# Side-chain swaps in a minibinder against a flavodoxin-like protein

The target was a flavodoxin-like domain-containing protein, possibly a single domain of it: MDKILVVYYSRTGTTKKVAEAIRDELDCDTEEIISIKNRSGAMGYLFCGKEAALKRVAEIKPVVKNPADYDLVIIGTPVWAWNISSPMRAYLMRNISKFKKIAAFCTMGGSGDKKAFAEIENICGIKLVASFTVLTKDAGSCDKTIKEFSQKIRE

The starting design was an 86-residue helical minibinder: HHPLFRFFLFVVRTAYNAGEIPLSEEDLAKLRKLEEMYESDKELTPEESREAFRLMMEIMESLKKNHPDFYEPLAAEMAEVAADSN

Co-folded model of the target and the binder:
């Protein structure tokens, strides 16, 4: 059985909800990326959108789990301005050569998932073995999508 | 493609989805049209680019008039994004 890690960033809990559902389905390890800057509060998404649109990295706390110890890393991010979140960009940039296989999911308000997946592949230098998207409104009801993703991972 | 439009579309859509600003049906239709233009893999023609800019500015004008507390920080950050992407 492959050793799997779900690594994710979540601003408002939507991405975390999906990551936890994957953890429960696969019985795997997780790691939440923690941004140093507080992005909550009114209009916090303004700062998030600017950073993502300009392809900036965020300051993040050190991670505990080493992605090189895993056969598959599942990368979870919200889509901000047709891009990955700036905390997830920071994580990927710090760990570029440490991934064996990667898969991804993203959460979004409406659009931009294809560009986010392409950016993950571009940064990591390898293709995603599987991916899926969840609209924010559907984050509590994505069990079928997660099961299909699970099966695709197992080949 | 253009960071300014990506930033604008994300912020306005996020605020609307969160219920932090209402949009008229007319402004929402403009927003949807812009989102559709930027989701396509095709490059915009010069005419389409002018239309995209016009739609963005029409929404901004409406926000300035009806939601100035949202408009002002958005416009300030848009100016910074535009300057940084030159």
């Amino acid at each position: 059985m492959d050793k799997i890690l779900v690594v994710y960033y979540s601003r408002t809990g939507t991405t975390k909800k999906v990551a936890e559902a994957i953890r429960d389905e696969l019985d795997c390890d997780t790691e939440e990326i923690i941004s140093i800057k507080n992005r909550s509060g009114a209009m916090g998404y303004l700062f998030c959108g600017k950073e993502a649109a300009l392809k900036r990295v965020a300051e993040i706390k050190p991670v505990v789990k080493n992605p090189a110890d895993y056969d598959l890393v599942i990368i979870g991010t919200p889509v901000w301005a047709w891009n990955i979140s700036s905390p997830m960009r920071a994580y990927l940039m710090r760990n570029i050569s440490k991934f064996k296989k990667i898969a991804a999911f993203c959460t979004m308000g409406g659009s931009g998932d294809k560009k986010a997946f392409a950016e993950i592949e571009n940064i990591c230098g390898i293709k995603l073995v599987a991916s899926f998207t969840v609209l924010t409104k559907d984050a509590g009801s994505c069990d079928k999508t997660i099961k299909e993703f699970s099966q695709k991972i197992r080949e | 493609h253009h960071p300014l439009f990506r930033f604008f579309l994300f912020v306005v859509r996020t605020a609307y989805n969160a219920g932090e600003i209402p949009l008229s049906e007319e402004d929402l239709a403009k927003l949807r049209k812009l989102e559709e233009m930027y989701e396509s893999d095709k490059e915009l023609t010069p005419e389409e680019s002018r239309e995209a800019f016009r739609l963005m500015m029409e929404i901004m004008e409406s926000l300035k008039k009806n939601h100035p507390d949202f408009y002002e920080p958005l416009a300030a950050e848009m100016a910074e994004v535009a300057a940084d992407s030159n």

One side of the site was helical, presenting target residues M43, Y45, L46, G49, K50, A53 and L54. The other was a loop bearing target W80, A81 and W82. Binder helix 1 spanned both sides, helix 2 met target W82, and acidic residues on helix 4 paired with target K50 and R56.

All structures and effects on binding were computed from a model's assessment of the interface, not measured. Each trial was compared with the parent sequence, the best design up to that point. Residues belong to the binder unless marked as the target's.

## Trial 1: F10M + E77Y + E80A

F10M + E77Y + E80A was strongly disfavored by the calculation. On helix 1, F10 had lain against target Y45, G49, W80 and A81, while E77 and E80 on helix 4 had formed salt bridges with target K50. The variant could not be placed reliably. Losing the ring, the charges or both may have been responsible, and the starting design remained the parent sequence.

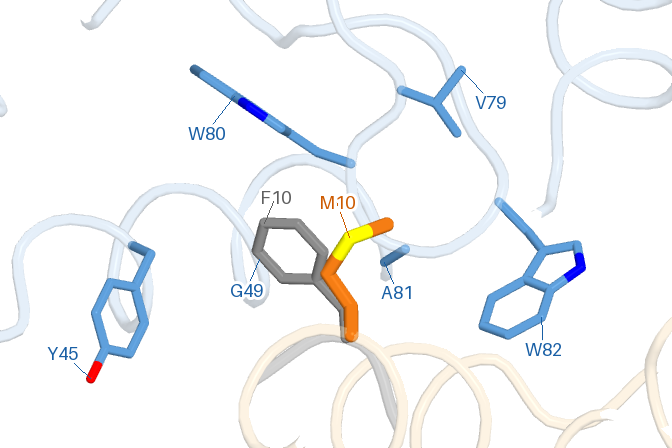
F10M, laid onto the earlier pose near target Y45, W80 and A81, with the old side chain gray, the new one orange and target residues blue. Throughout, dashed lines are the polar contacts of just the one model drawn; a bond that most other predictions lack is treated as absent in the text.

## Trial 2: E39D

E39D was predicted to be beneficial and was carried forward. On helix 2, E39 had hydrogen-bonded to target W82 but lay close to the negative charge of target D113. Aspartate, one methylene shorter, kept the bond without that close approach in this structure, which suggests reduced repulsion.

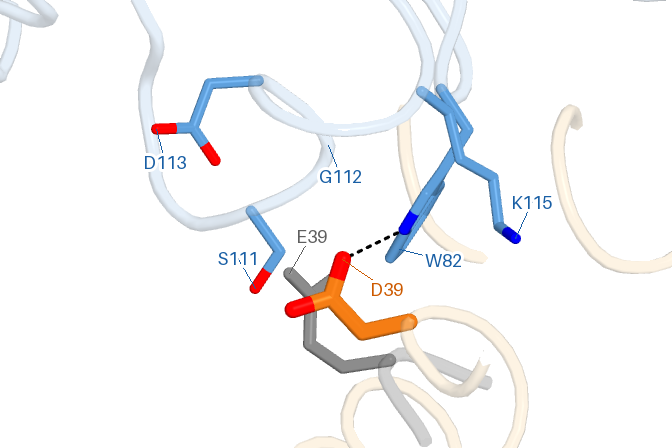
E39D beside target W82, G112 and D113.

## Trial 3: E77V

The model treated E77V as neutral, and the swap was not kept. On helix 4, valine gave up the contact with target L46 and the salt bridge to target K50, resting against that lysine instead. D39 also gained a hydrogen bond to the backbone of target G112, so gains may have offset losses.

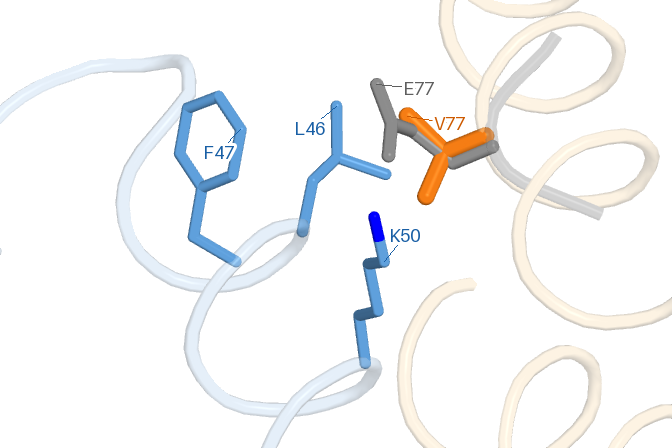
E77V with target L46, F47 and K50.

## Trial 4: R6Q

R6Q made the design more likely to bind, by the model, and entered the parent sequence. This helix 1 arginine had packed against target A81 and W82 while sitting near the positive charge of target K115. Uncharged glutamine preserved the packing, so relief of repulsion was a plausible explanation.

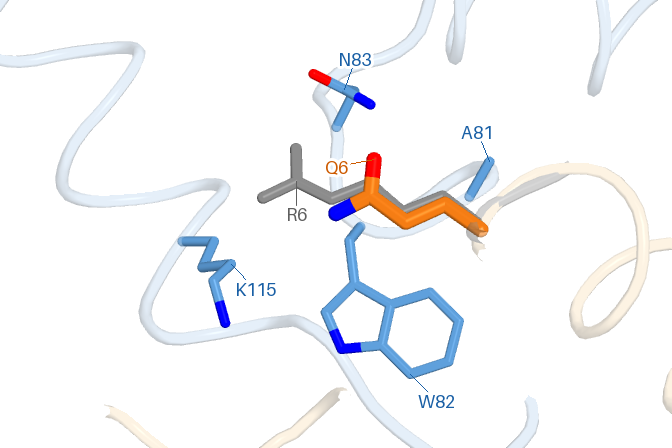
R6Q near target A81, W82 and K115.

## Trial 5: F10W

The calculation favored F10W, which was retained. Tryptophan kept the phenylalanine's contacts with target Y45, G49, W80 and A81 and added a hydrogen bond to the backbone of target V79. Elsewhere, E77 reached target F47. The indole probably suited this pocket because it combines a broad aromatic face with an NH donor that phenylalanine lacks.

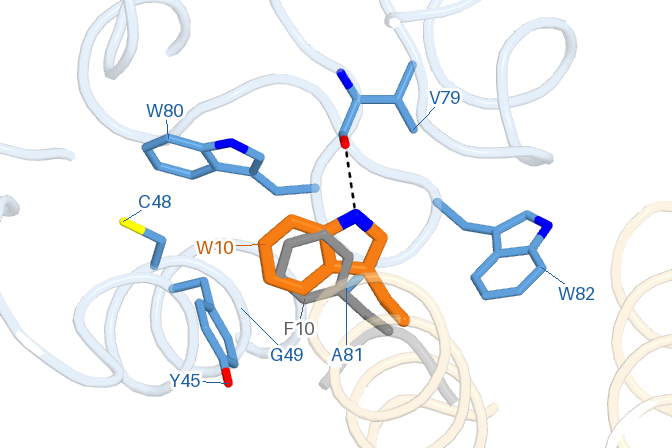
F10W among target Y45, G49, V79, W80 and A81.

## Trial 6: P3A

P3A was predicted to be neutral and was not adopted. Near the start of helix 1, proline and alanine both touched target A53, suggesting that either small nonpolar side chain could serve there.

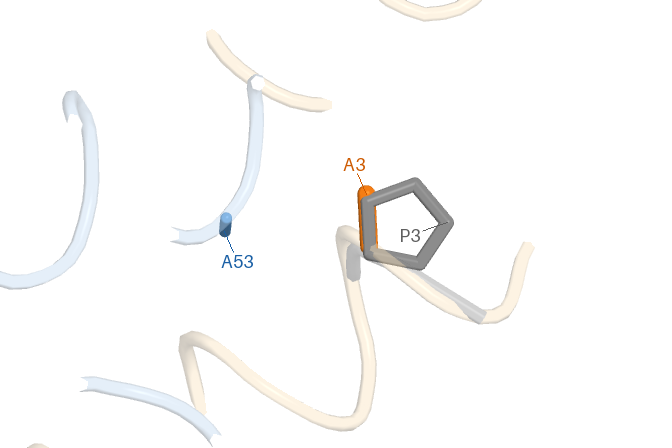
P3A next to target A53.

## Trial 7: H1F + L9I + E35I

H1F + L9I + E35I was predicted to be deleterious and was discarded. The terminal H1 had grazed target K55, whereas phenylalanine found no lasting partner. I9 on helix 1 still met target W82, but I35 on helix 2 lost the glutamate's contact with that ring. Added hydrophobicity thus brought no new packing, although no single swap could be blamed.

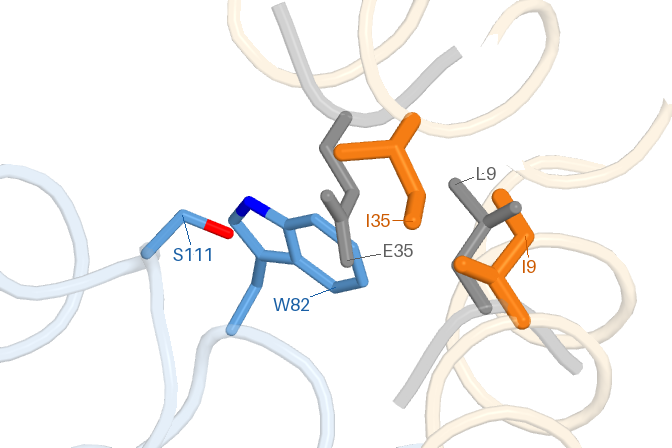
L9I and E35I near target W82 and S111.

## Trial 8: F7V + D39Y + F70L

With F7V + D39Y + F70L, the design was much less likely to bind, by the model, and the parent sequence stood. F7 on helix 1 had covered target L46, G49 and K50. D39 had hydrogen-bonded to target W82 and G112, and F70 on helix 4 had touched target M43. No dependable pose emerged. Glycine leaves a hollow on a helix that a ring can fill and valine may not, but the other swaps could also have contributed.

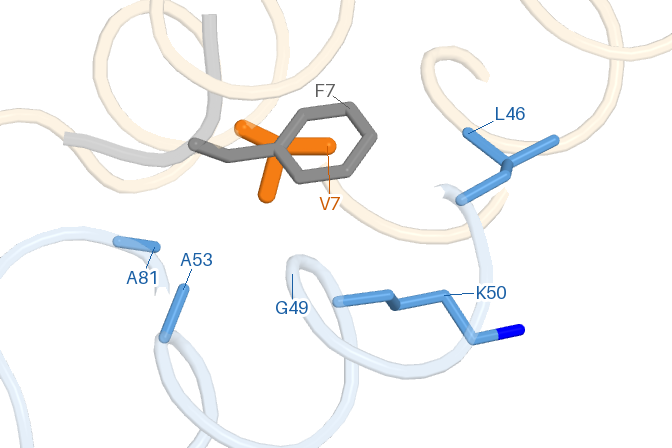
F7V facing target L46, G49 and K50.

## Trial 9: E20A + E80D + S85N

E20A + E80D + S85N was disfavored by the calculation and dropped. In the loop after helix 1, alanine lost the hydrogen bond from E20 to target Y45. D80 kept the salt bridge with target K50 but no longer packed against it, and N85 in the tail lost a faint contact with target L54. The bond from W10 to target V79 and the packing of E77 on target L46 also disappeared, so the cost may have been distributed.

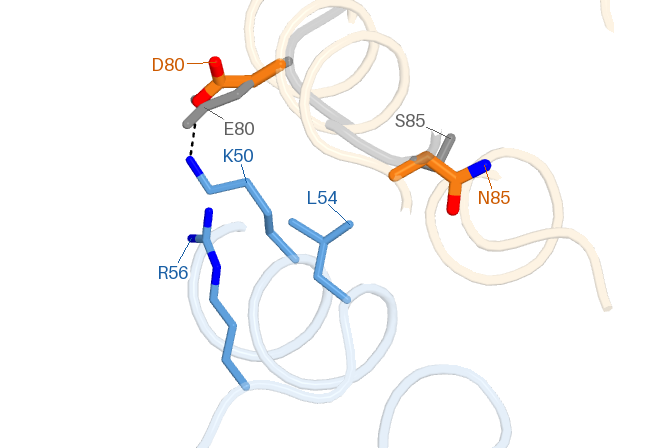
E80D and S85N with target K50, L54 and R56.

## Trial 10: V81Y

V81Y was predicted to be strongly deleterious and was rejected. Valine on helix 4 had rested on target K50, whereas tyrosine lay against target A53 and L54. Although D84 gained a salt bridge to target K50, Q6, P73 and E77 lost contact with target A81, M43 and F47, respectively. The large ring probably did not fit the valine's space and shifted the binder.

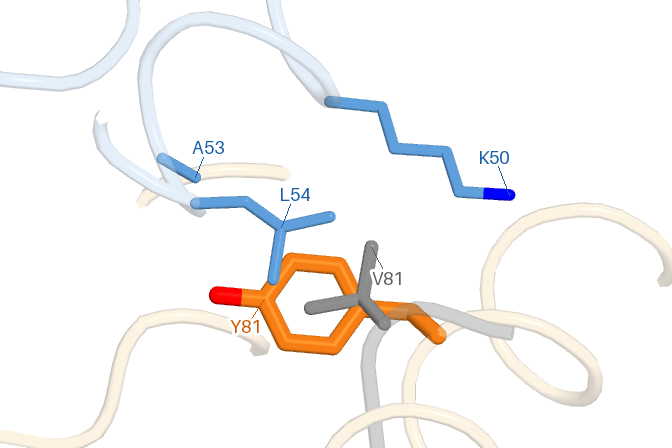
V81Y alongside target K50, A53 and L54.

## Trial 11: V11S

V11S left predicted binding about the same and was not kept. Valine on helix 1 had packed against target Y45 and L46, which serine only brushed. F70 gained contact with target Y45, while E77 moved off target L46 and F47. Hydrophobic bulk at position 11 appeared dispensable.

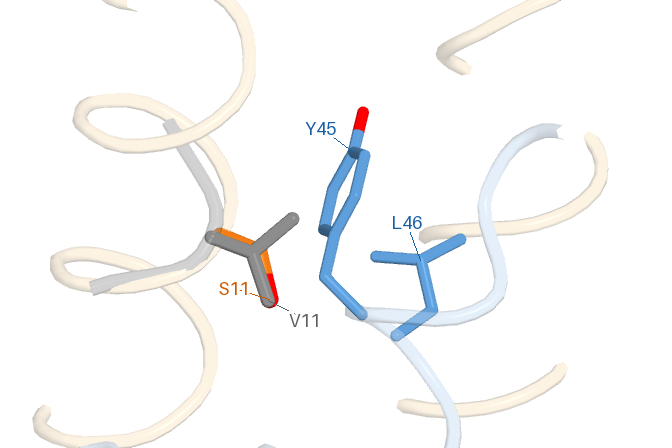
V11S beside target Y45 and L46.

## Trial 12: H1W

The calculation strongly disfavored H1W, so histidine stayed. Tryptophan replaced a glancing contact with target K55 with no stable contact of its own. Helix 1 also rearranged its interactions: Q6 traded packing on target A81 and W82 for contact with target A53 and a hydrogen bond to the target A81 backbone. W10 reached target W82 but lost its bond to target V79. The penalty therefore seemed indirect.

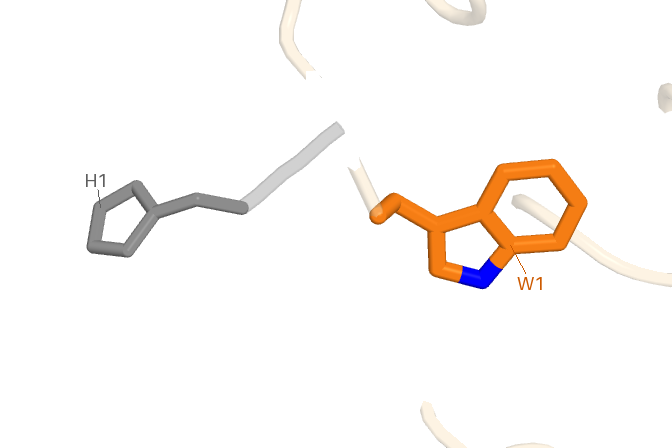
H1W, with the old binder laid onto the new pose and no target residue near enough to draw.

## Trial 13: E20K + E72A + E77V

E20K + E72A + E77V was predicted to be beneficial and became the parent sequence. K20 let go of target Y45, position 72 on helix 4 had no steady contact before or after, and V77 packed on target L46 and K50 without the former salt bridge. Elsewhere, H1 hydrogen-bonded to the backbone of target A53 and settled against target K55, and R13 reached target G110. Q6 and A15 lost contact with target A81 and Y45, respectively, and D39 lost its bond to target W82.

These mixed changes did not clearly explain the gain. E77V alone had been neutral, but in an earlier background.

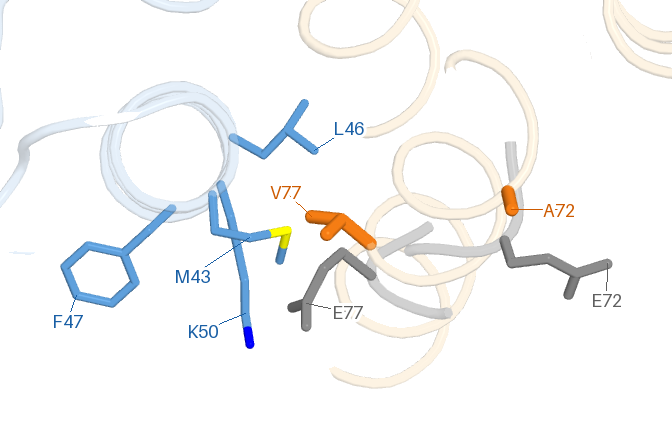
E77V and E72A with target M43, L46, F47 and K50.

## Trial 14: Q6M + Y38F + P73Y

Q6M + Y38F + P73Y made binding less likely, by the model, and was set aside. M6 and the helix 2 residue F38 both stayed against target W82, and Y73 on helix 4 met target M43 more fully than proline had. The contacts offered no clear reason for the decline.

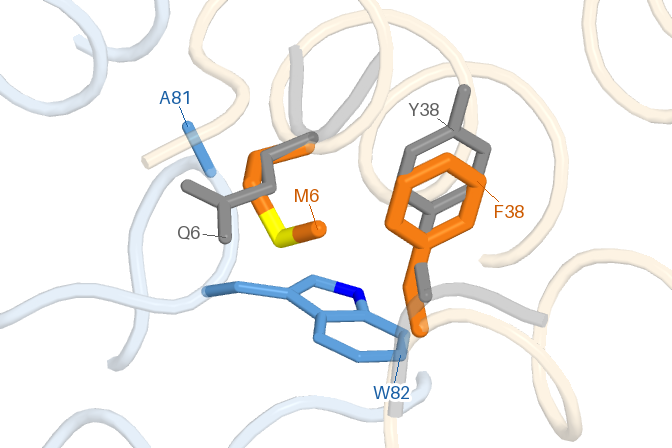
Q6M and Y38F around target A81 and W82.

## Trial 15: F7Q + V11M + N17P

F7Q + V11M + N17P was predicted to be highly deleterious and was not carried forward. All three swaps fell in helix 1, where F7 had covered target L46, G49 and K50, V11 had touched target L46, and N17 had hydrogen-bonded to the backbone of target G109. The model could not settle on a bound arrangement. Removal of the F7 ring was again a suspect, although proline could also have distorted the helix.

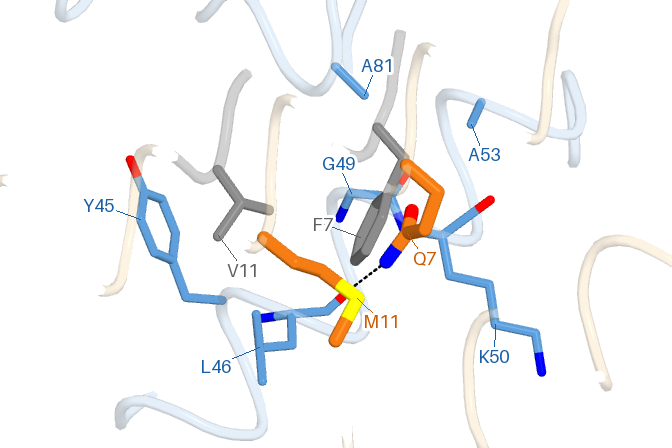
F7Q and V11M near target Y45, L46, G49 and K50.

## Trial 16: L9A + Y38L + D84E

The calculation favored L9A + Y38L + D84E, and all three swaps were kept. The smaller A9 and L38 still packed against target W82, while E84 on helix 4 retained the salt bridges to target K50 and R56 and the contact with target L54. Q6 regained target A81, D39 exchanged packing on target W82 for a hydrogen bond, and the S40 backbone bonded to target K115, though R13 left target G110. Smaller neighbors may have let the target's tryptophan seat better, but no swap was tested alone.

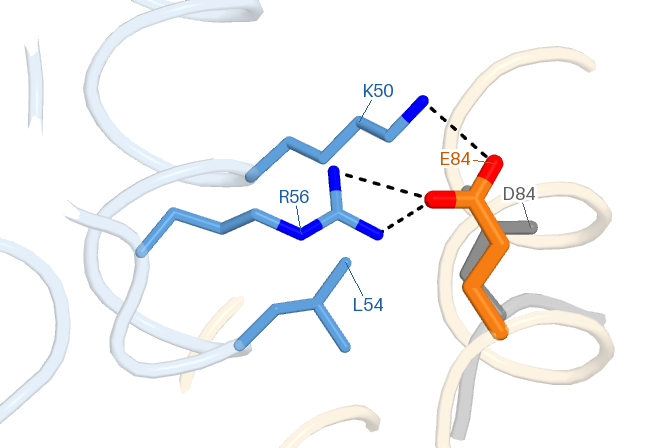
D84E with target K50, L54 and R56.

## Trial 17: V11S

On the new parent sequence, V11S was again predicted to be neutral, and valine stayed. Packing against target Y45 and L46 gave way to a hydrogen bond from the serine's backbone to target Y45, further evidence that this position tolerated a small polar residue.

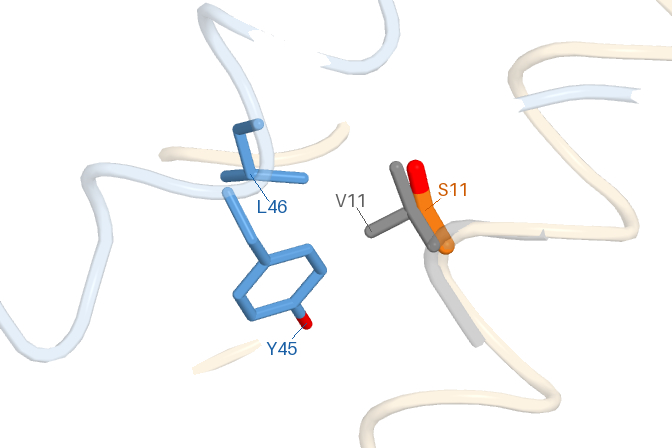
V11S next to target Y45 and L46.

## Trial 18: P22T

P22T was neither favored nor disfavored by the calculation and was not adopted. Neither residue at this loop position made lasting contact with the target, consistent with the lack of effect.

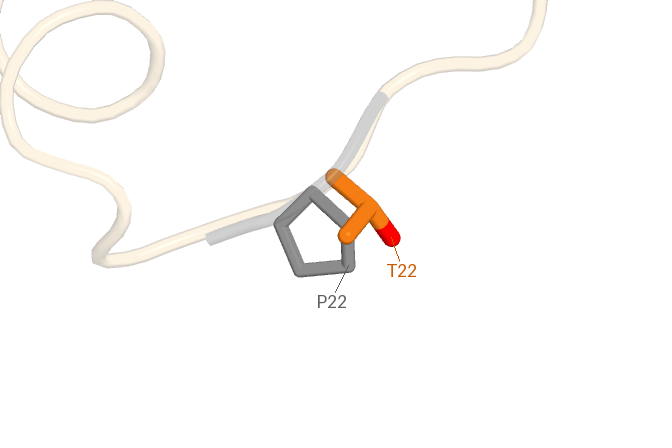
P22T, with no target residue close enough to draw.

## The resulting design

The best design came from trial 16 and carried R6Q + L9A + F10W + E20K + Y38L + E39D + E72A + E77V + D84E. It was strongly favored over the start by the calculation, and its interface was predicted with confidence.

Its sequence was: HHPLFQFFAWVVRTAYNAGKIPLSEEDLAKLRKLEEMLDSDKELTPEESREAFRLMMEIMESLKKNHPDFYAPLAAVMAEVAAESN

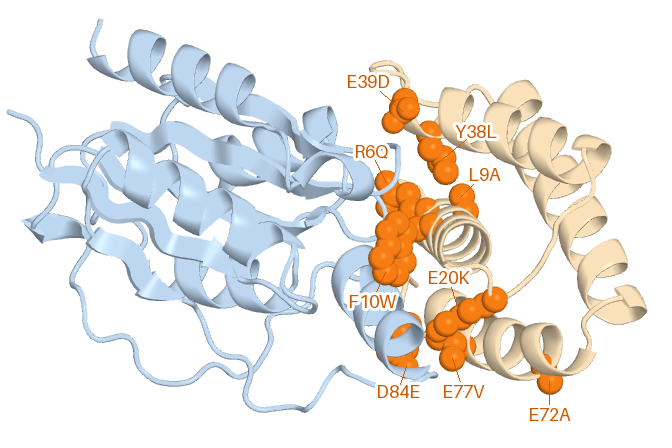
The final complex, with the target pale blue, the binder pale orange and side chains that differ from the start as orange spheres.

## What the target wanted from a binder

The predictions favored aromatic anchors on helix 1. Tryptophan at position 10 bridged target Y45 and the target W80 loop while bonding to the backbone of target V79. Phenylalanine at position 7 covered target G49, although it was only ever replaced alongside other swaps.

Around target W82, the model preferred uncharged glutamine at 6 and the shorter aspartate at 39, probably because they limited repulsion from target K115 and D113. Compact nonpolar residues at 9 and 38 were favored as part of a group. On helix 4, the favored pattern was valine at 81, with glutamates at 80 and 84 facing the positive patch of target K50 and R56. Positions 3, 11, 22 and 77 tolerated the single swaps tried.

The predictions argued against large aromatic residues at positions 1 and 81, and against combinations that removed the ring at 7 or 10. Added bulk was favored on its own only at position 10, where it preserved the packing and supplied a hydrogen bond.